The target was the CarD-like/TRCF RNAP-interacting domain-containing protein from Eubacteriales.

Target sequence: MEVVMFQQGEYIMYSYHGACFIDEIKESTIDKETKLYYIMHPFNEKSKIMTPVDNDKVRMRPIMPAEKAEEVLRTVSCDNIFTITDRKKKDQFYTQILKDGNPMQLIKVITSILIDEQEKIAAGKKMSTTDKRILDKAERLLYPELSLALETEVETIKERVTSLFQEVV

Starting minibinder sequence: NKFEKLKKELEKLAKKYGFKFQLSKKGKLRLYGEITADIYEEVKKLAKKLGVFDQLDIEIIAASPSEFEQ

Here is the predicted structure of the unmutated complex.
């Protein structure tokens, strides 16, 4: 199982935790079993994650290439949204997208929620607590990856997404 | 000591989600098991509510929850 696909000093996408930096790869003995572990930390978090390099219960993949990141950003549009009206079905669907972690679906979730937020603000209404939570999670999964792929700051990515959204007068 | 309240609340979370943990007097917190981002966020919220988050050194260890005693 030559499953050391990633090296010390690189970022990867790790399951629900999103972008993680590999601080080191070392053998560790846990529960009397010695394995080779990735030692890493999530983007902008102080916590540390230790996972066996051959862990088949968690998905790991490289950071997307810059060209793919630009493609994701080009899909941002008020027309590229989900049209699910049943709130329970929508919440379940968005939650599954968060688990899958597909960037094209994540940006569409973000776009959909941002549109809903604009409409609620215009109507003097409050944003759904569930939508706030899902938006925060989607942004925490996607924006760091885009920022790493494009070698820029998360804040710049967030501004770019919101500005692509601005309505023409 | 100052982590006693956190330990008692973490025991409740650990039972709810099926993970194991170790918390030292110096604030080393090890979470063992399949710790999803949702579970980690609940741990973080709890630690912030109790005012001790900045004093914790948190490690997430994707290992069998059946043990972790050294």
């Amino acid at each position: 199982m030559e499953v050391v696909m990633f090296q010390q000093g690189e970022y990867i996408m790790y399951s629900y935790h999103g972008a993680c930096f590999i601080d080191e790869i070392k053998e560790s003995t846990i529960d009397k079993e010695t394995k080779l572990y990735y030692i890493m930390h999530p983007f902008n978090e102080k916590s540390k994650i230790m996972t066996p390099v051959d862990n088949d219960k968690v998905r790991m993949r490289p950071i997307m290439p810059a060209e793919k990141a630009e493609e994701v950003l080009r899909t941002v549009s008020c027309d590229n949204i989900f049209t699910i009206t049943d709130r329970k079905k929508k919440d379940q669907f968005y939650t599954q997208i968060l688990k899958d972690g597909n960037p094209m679906q994540l940006i569409k979730v973000i776009t959909s929620i941002l549109i809903d937020e604009q409409e609620k603000i215009a109507a003097g209404k409050k944003m759904s607590t569930t939508d706030k939570r899902i938006l925060d999670k989607a942004e925490r999964l996607l924006y760091p990856e885009l920022s790493l792929a494009l070698e820029t700051e998360v804040e710049t990515i967030k501004e770019r997404v919101t500005s692509l959204f601005q309505e023409v007068v | 000591n100052k982590f006693e309240k956190l330990k008692k609340e973490l025991e409740k979370l650990a039972k709810k989600y099926g993970f194991k943990f170790q918390l030292s007097k110096k604030g080393k917190l090890r979470l063992y098991g399949e710790i999803t981002a949702d579970i980690y966020e609940e741990v973080k919220k709890l630690a912030k509510k109790l005012g001790v988050f900045d004093q914790l050194d948190i490690e997430i260890i994707a290992a069998s929850p059946s043990e972790f005693e050294q």

All structures and outcomes described here are predictions from a structural model, plausible but untested by experiment.

The first variant, Glu34Met+Ile60Ser, changed a binder loop glutamate that grazed target Lys57 and a strand isoleucine that rested on target Ile49 while pairing its backbone with Lys48 and Met50. The bottom line was poorer predicted binding than the starting design, which remained the baseline. Met34 lay against target Tyr16 and Lys57, and Ser60 kept the backbone pairing, but the Ile49 contact disappeared, as did those of binder Phe53 and Leu56 with target Lys46. Lost nonpolar packing may have outweighed anything methionine added.

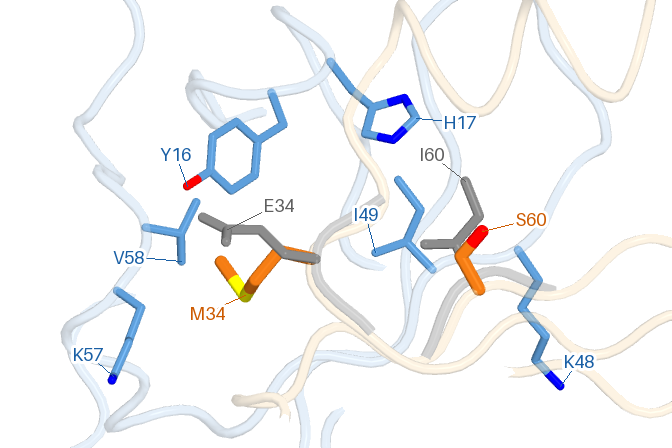
Ile60Ser and Glu34Met near target Tyr16, Ile49 and Lys57, with old side chains gray, new ones orange and target residues blue. Dashes in these pictures mark polar contacts in a single prediction; the text follows the consensus of the predictions, so the two can differ.

Ile60Pro+Glu67Gln altered the same strand position and a binder loop glutamate that brushed target Asp31. When it was modeled, the complex was greatly destabilized, and no reliable binding arrangement emerged. Proline lacks the amide hydrogen used in strand pairing, making it the likelier cause, although the changes were not separated.

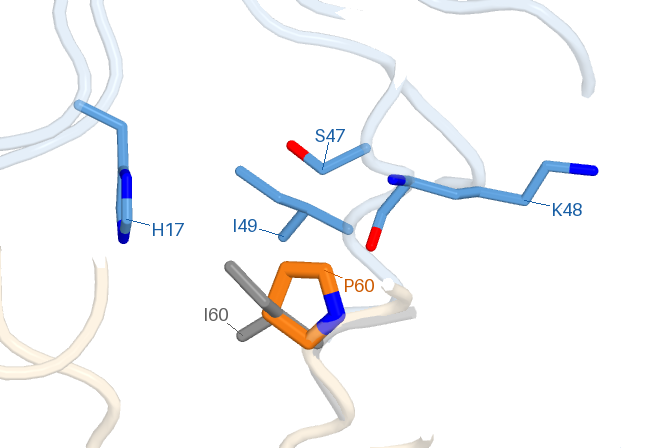
Ile60Pro, laid onto the earlier pose, near target Lys48 and Ile49.

Ile61Gly removed the next side chain along the binder strand, which lay against target Ile30 and Met50. With this change, the binder was predicted to bind far less tightly. It could not be placed with confidence, probably because glycine both uncovered a hydrophobic patch and loosened the strand.

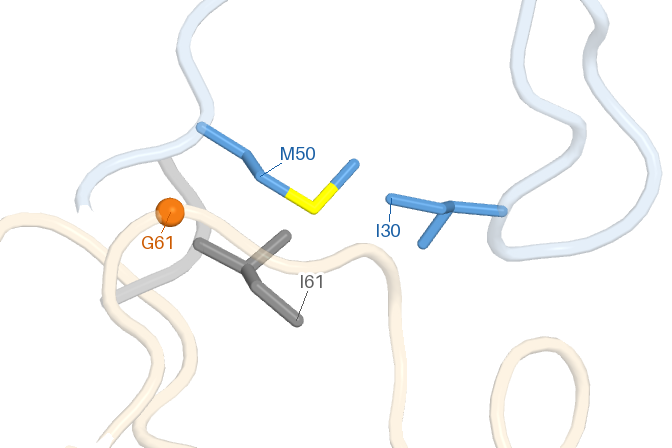
Ile61Gly, laid onto the earlier pose, beside target Ile30 and Met50.

Ala37Gly took away a methyl group in the binder's second helix, where alanine touched target Tyr16. Predicted affinity stayed about where it was, and the change was not kept. Gly37 formed a backbone hydrogen bond with Tyr16, perhaps offsetting the lost packing.

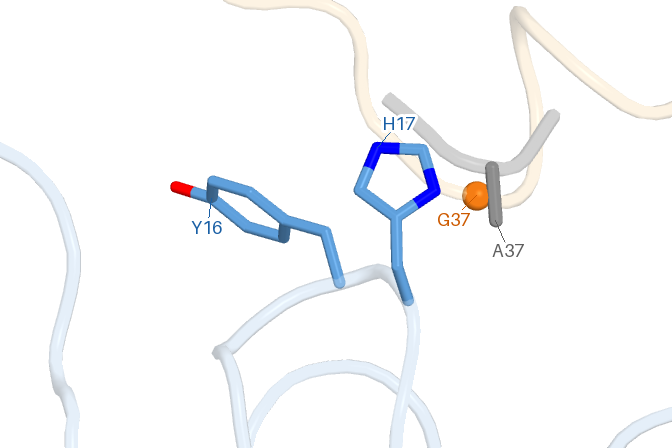
Ala37Gly beside target Tyr16 and His17.

Thr36Ser+Ile60Gly trimmed a binder loop residue resting on target Tyr16 and removed the side chain covering target Ile49. Carrying both, the modeled complex appeared far less stable than the baseline and had no dependable pose. Glycine plausibly weakened the strand, but either change could have contributed.

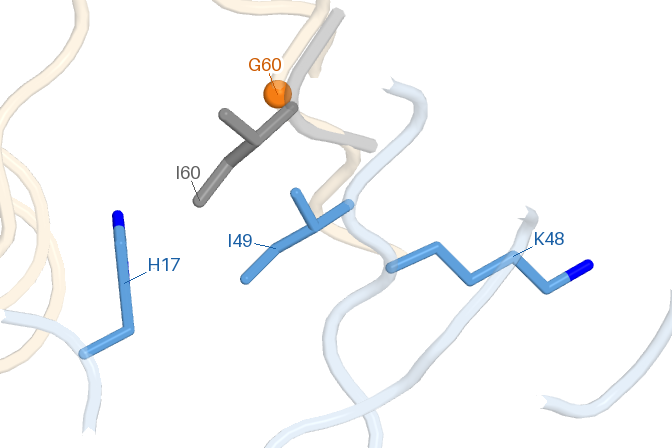
Ile60Gly near target His17, Lys48 and Ile49.

Ile60Leu replaced the binder residue over target Ile49 with its isomer. This variant's predicted binding outperformed the baseline, and it became the new baseline. Leu60 preserved the Ile49 contact and the backbone bonds to target Lys48 and Met50, while binder Ile58 lost its packing against target Ser47. Moving the side-chain branch outward may have improved the fit, though the contacts did not show how.

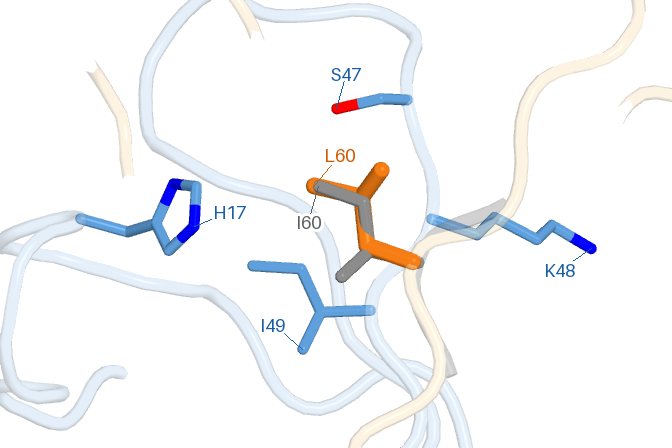
Ile60Leu near target His17, Ser47, Lys48 and Ile49.

Thr36Ser+Ile61Gly changed a threonine now only skimming target Tyr16 and His17 and an isoleucine resting on target Met50. The net result was much poorer predicted binding, with no credible placement. Ile61Gly had done as much alone, so the serine's part could not be judged.

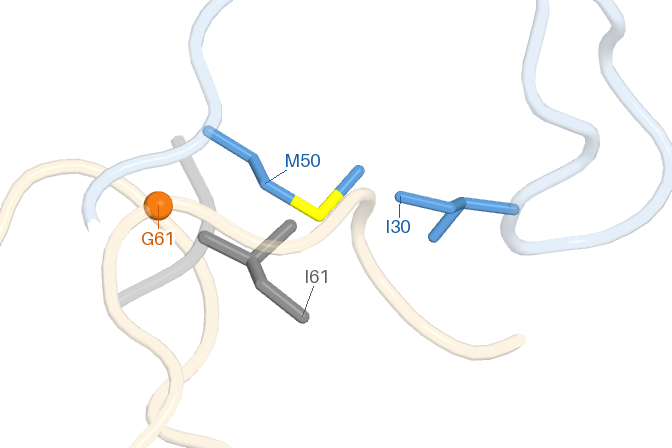
Ile61Gly, laid onto the earlier pose, near target Ile30 and Met50.

Phe53Lys replaced a binder loop residue that leaned on target Lys46 and hydrogen-bonded to it through the backbone. When it was modeled, the complex was destabilized. Lys53 made no lasting contact, although binder Asp38 gained packing against target Lys137 and binder Tyr40 a hydrogen bond to target Ser47. An aromatic ring probably suited the aliphatic stem of Lys46 better than another positive charge did.

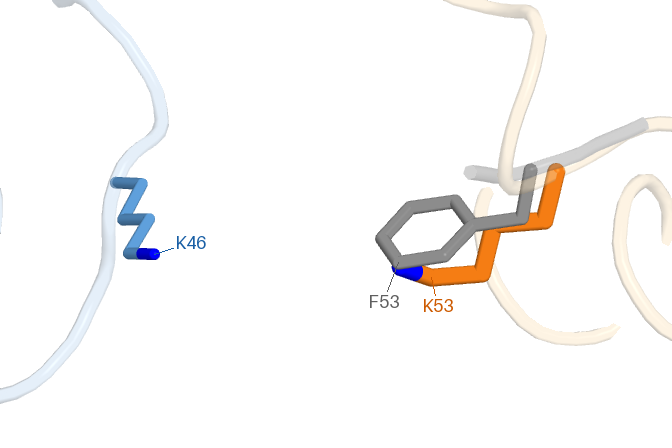
Phe53Lys beside target Lys46.

Tyr40Trp+Ser66Asn enlarged a helix residue lying on target Ser47 and a loop residue whose backbone bonded to target Asp31. In the model, the binder appeared to bind much less tightly. Trp40 kept the Ser47 contact, reached target His17 and hydrogen-bonded to Glu45, whereas Asn66 lost steady contact. The bulky indole, the released loop or both may have been responsible.

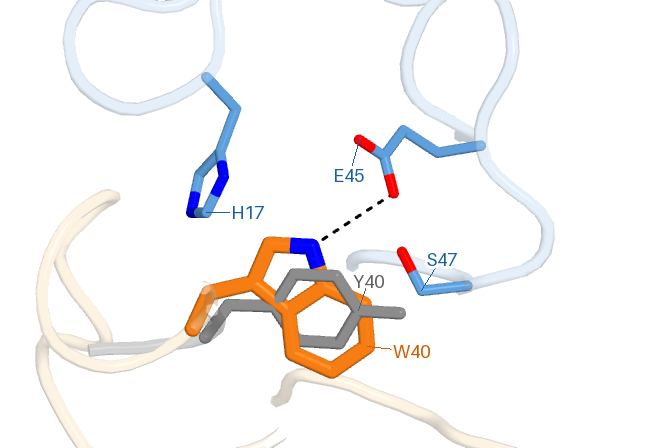
Tyr40Trp among target His17, Glu45 and Ser47.

Tyr32Asp changed a residue of the binder's second strand that only grazed target Ile30. Predicted affinity fell steeply, and no trustworthy pose remained. So light a contact hardly explained this; the tyrosine may have supported the binder's own fold, and aspartate is a poor strand former.

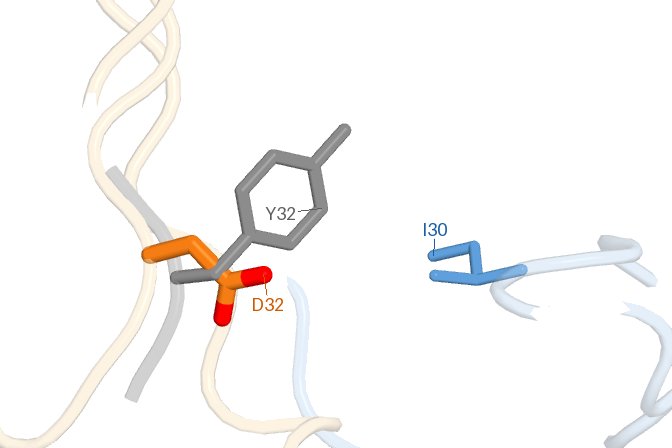
Tyr32Asp beside target Ile30.

Asp38Glu+Glu59Arg lengthened a helix residue salt-bridged to target Lys137 and reversed the charge of a strand residue brushing target Lys48. Carrying these changes, the modeled complex appeared far less stable than the baseline. Glu38 scarcely reached Lys137, while Arg59 lay along Lys48. The broken salt bridge and the neighboring positive charges may have outweighed contacts gained elsewhere with target Lys46 and Ser47.

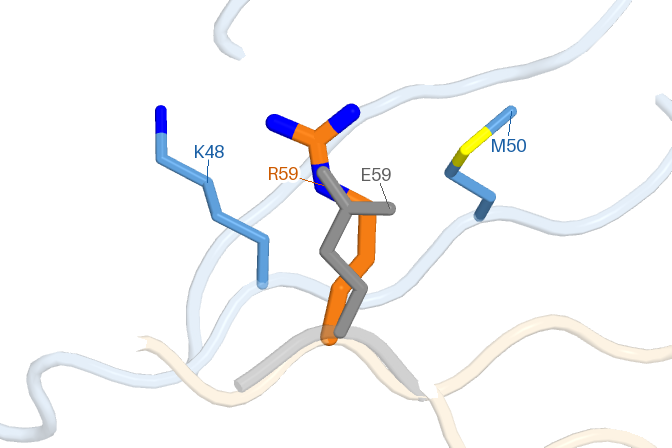
Glu59Arg beside target Lys48 and Met50.

Ile35Leu+Ala37Gly changed a loop residue whose backbone bonded to target His17 and an alanine now lightly touching target Tyr16 and His17. The variant's predicted binding underperformed the baseline. Local contacts persisted and binder Tyr40 gained a hydrogen bond to target Ser47, but binder Asp38 lost its salt bridge to target Lys137, suggesting a shift at the start of the helix.

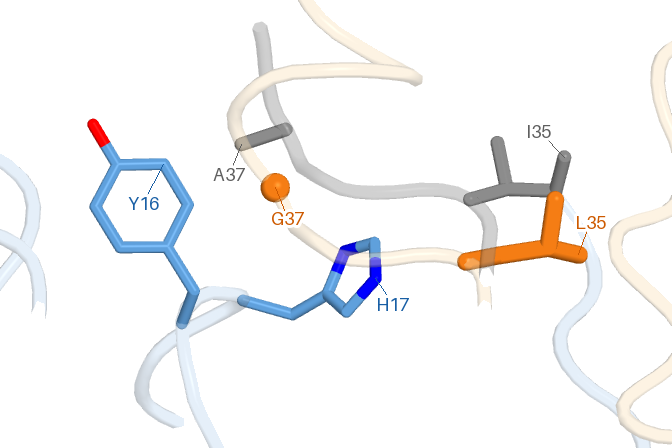
Ala37Gly and Ile35Leu beside target Tyr16 and His17.

Ser64Asp put a charge on a binder loop position with no persistent target contact. The bottom line was far poorer predicted binding. Asp64 did form a salt bridge with target Lys57, so the contacts left the result unexplained. An exposed ion pair may not have repaid the cost of shedding water or reshaping the loop.

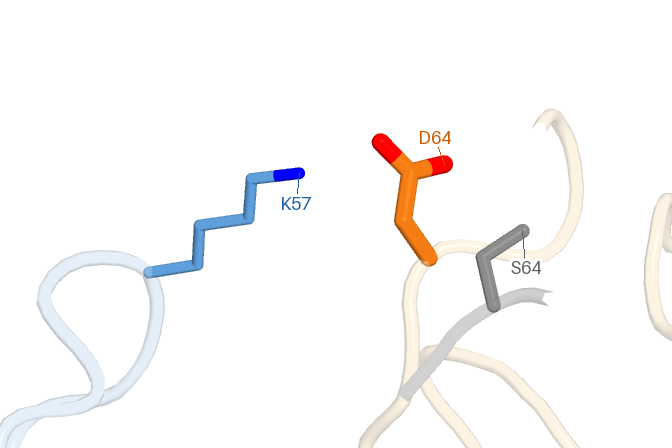
Ser64Asp beside target Lys57.

Phe53Glu+Ile58His replaced the ring against target Lys46 and a strand residue paired with the backbone of target Lys48. When the pair was modeled, the complex was severely destabilized and its arrangement became uncertain. Exchanging hydrophobic residues for polar ones may have disturbed the binder's fold as well as its interface.

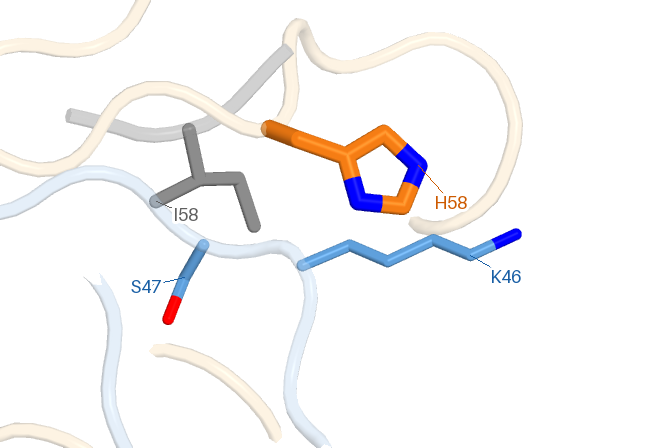
Ile58His near target Lys46 and Ser47.

Thr36Ser, on its own, removed a methyl group from the binder residue skimming target Tyr16 and His17. The binder was predicted to bind far less tightly. Ser36 made the same faint contacts, which offered no explanation; threonine's branch may have helped shape the turn into the helix. This change could therefore have contributed to both earlier losses that included it.

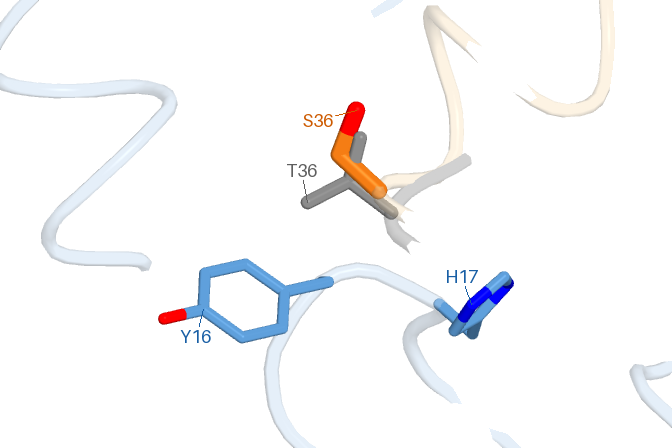
Thr36Ser beside target Tyr16 and His17.

Leu60Asp introduced a carboxylate where the binder strand covered target Ile49. Computed affinity fell sharply, and the binder had no convincing placement. Burying a charge against a hydrophobic side chain was probably costly, consistent with the losses in variants bearing serine, proline or glycine here.

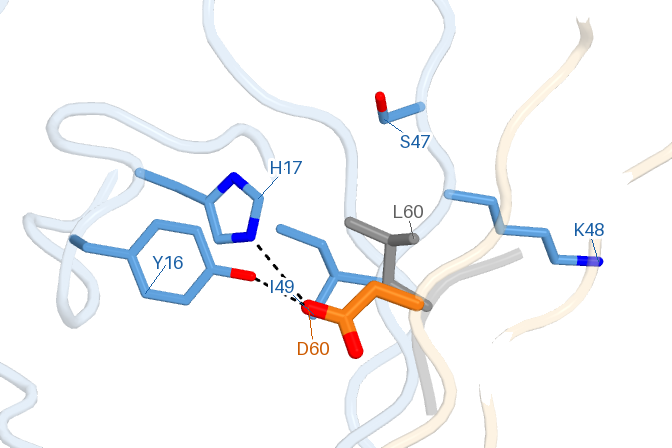
Leu60Asp near target His17, Lys48 and Ile49.

Tyr40Gln exchanged the binder ring lying on target Ser47 for a flexible amide. Carrying it, the modeled complex appeared much less stable than the baseline. Gln40 touched target His17 and hydrogen-bonded to Ser47, and binder Lys44 no longer sat near the like charge of target Arg140, none of which accounted for the loss. Together with the tryptophan variant, this suggested that tyrosine's particular size and shape mattered.

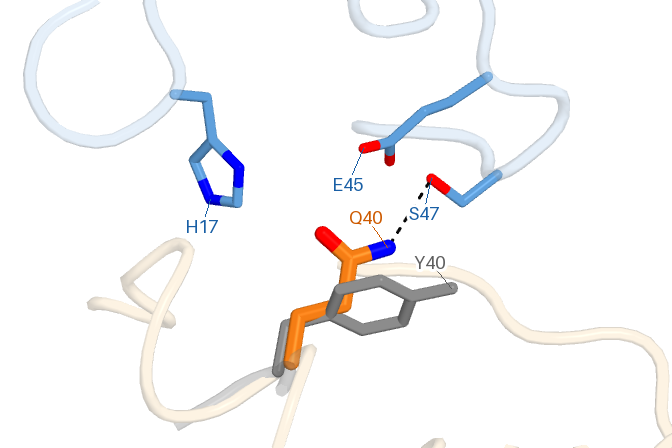
Tyr40Gln among target His17, Glu45 and Ser47.

Pro65Val changed a binder loop residue that just reached target Asp31. The variant's predicted binding surpassed the baseline, and valine was carried forward with Leu60. Val65 settled against Asp31, and binder Ala63 gained contact with target Ile30. Releasing proline's backbone constraint probably let the loop lie closer to the target.

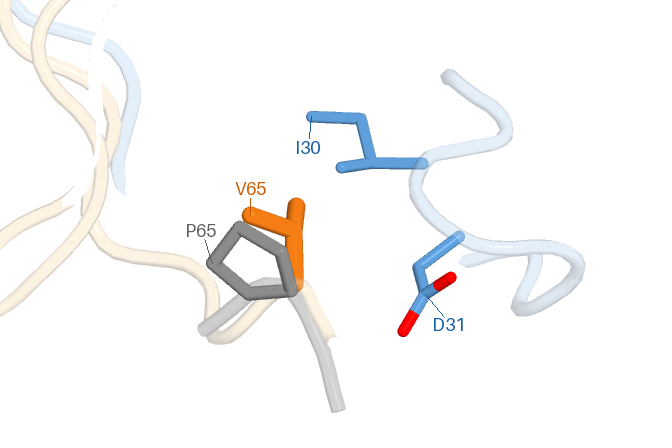
Pro65Val near target Ile30 and Asp31.

Glu59Thr+Ser66Lys replaced a strand glutamate, now resting on and salt-bridged to target Lys48, and the serine whose backbone bonded to target Asp31. The net result was improved predicted binding, and both changes were kept. Thr59 gave up the salt bridge but lay against both Lys48 and Met50 of the target, while Lys66 retained the backbone bond. Threonine's preference for strands or lysine's charge near Asp31 may have helped; neither was tested alone.

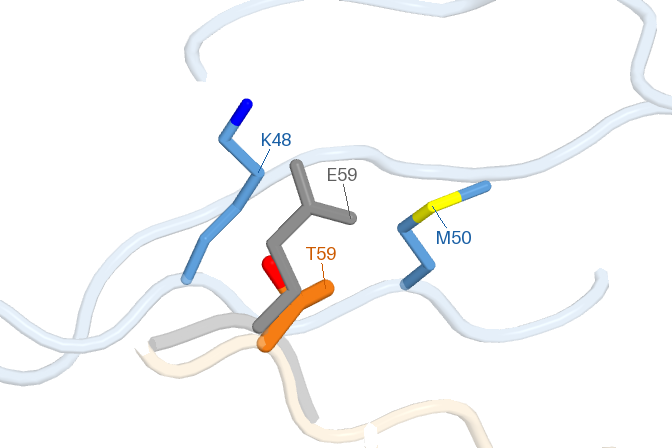
Glu59Thr beside target Lys48 and Met50.

The best design overall carried Glu59Thr+Ile60Leu+Pro65Val+Ser66Lys. It was predicted to bind far better than the starting design, with a confidently modeled interface.

Final sequence: NKFEKLKKELEKLAKKYGFKFQLSKKGKLRLYGEITADIYEEVKKLAKKLGVFDQLDITLIAASVKEFEQ

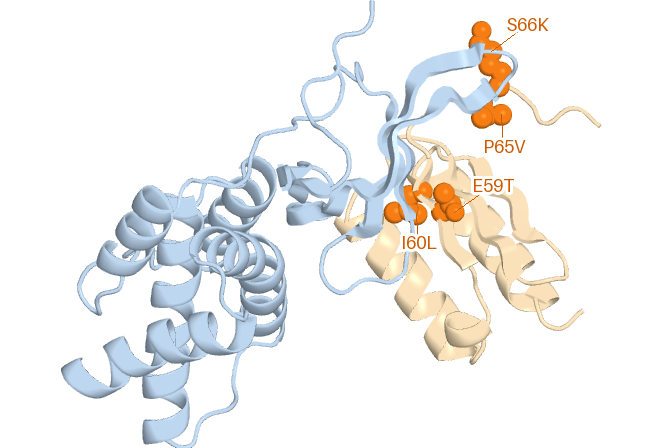
The final complex, with the target pale blue, the binder pale orange and side chains that differ from the start as orange spheres.

For this target, the predictions favored a binder whose residues 58 to 62 paired their backbone with target Lys48 and Met50. That segment did best with leucine at 60 against target Ile49 and His17, and isoleucine at 61 against Met50. Valine at binder position 65 suited the loop beside target Asp31, and Thr59 and Lys66 were favored as a pair. On the other side of the interface, the preferred binder kept Thr36 by target Tyr16, Tyr40 on target Ser47, and salt bridges from its Asp38, Glu41 and Lys44 to target Lys137, Arg140 and Glu45, respectively.

The predictions disfavored variants with glycine, proline or a polar residue at binder position 60, glycine at 61, aspartate at 32 or 64, serine at 36, a charge in place of Phe53, or either replacement tried for Tyr40. On the whole, they rewarded a well-fitted hydrophobic strand and a close-lying loop more reliably than added hydrogen bonds or salt bridges.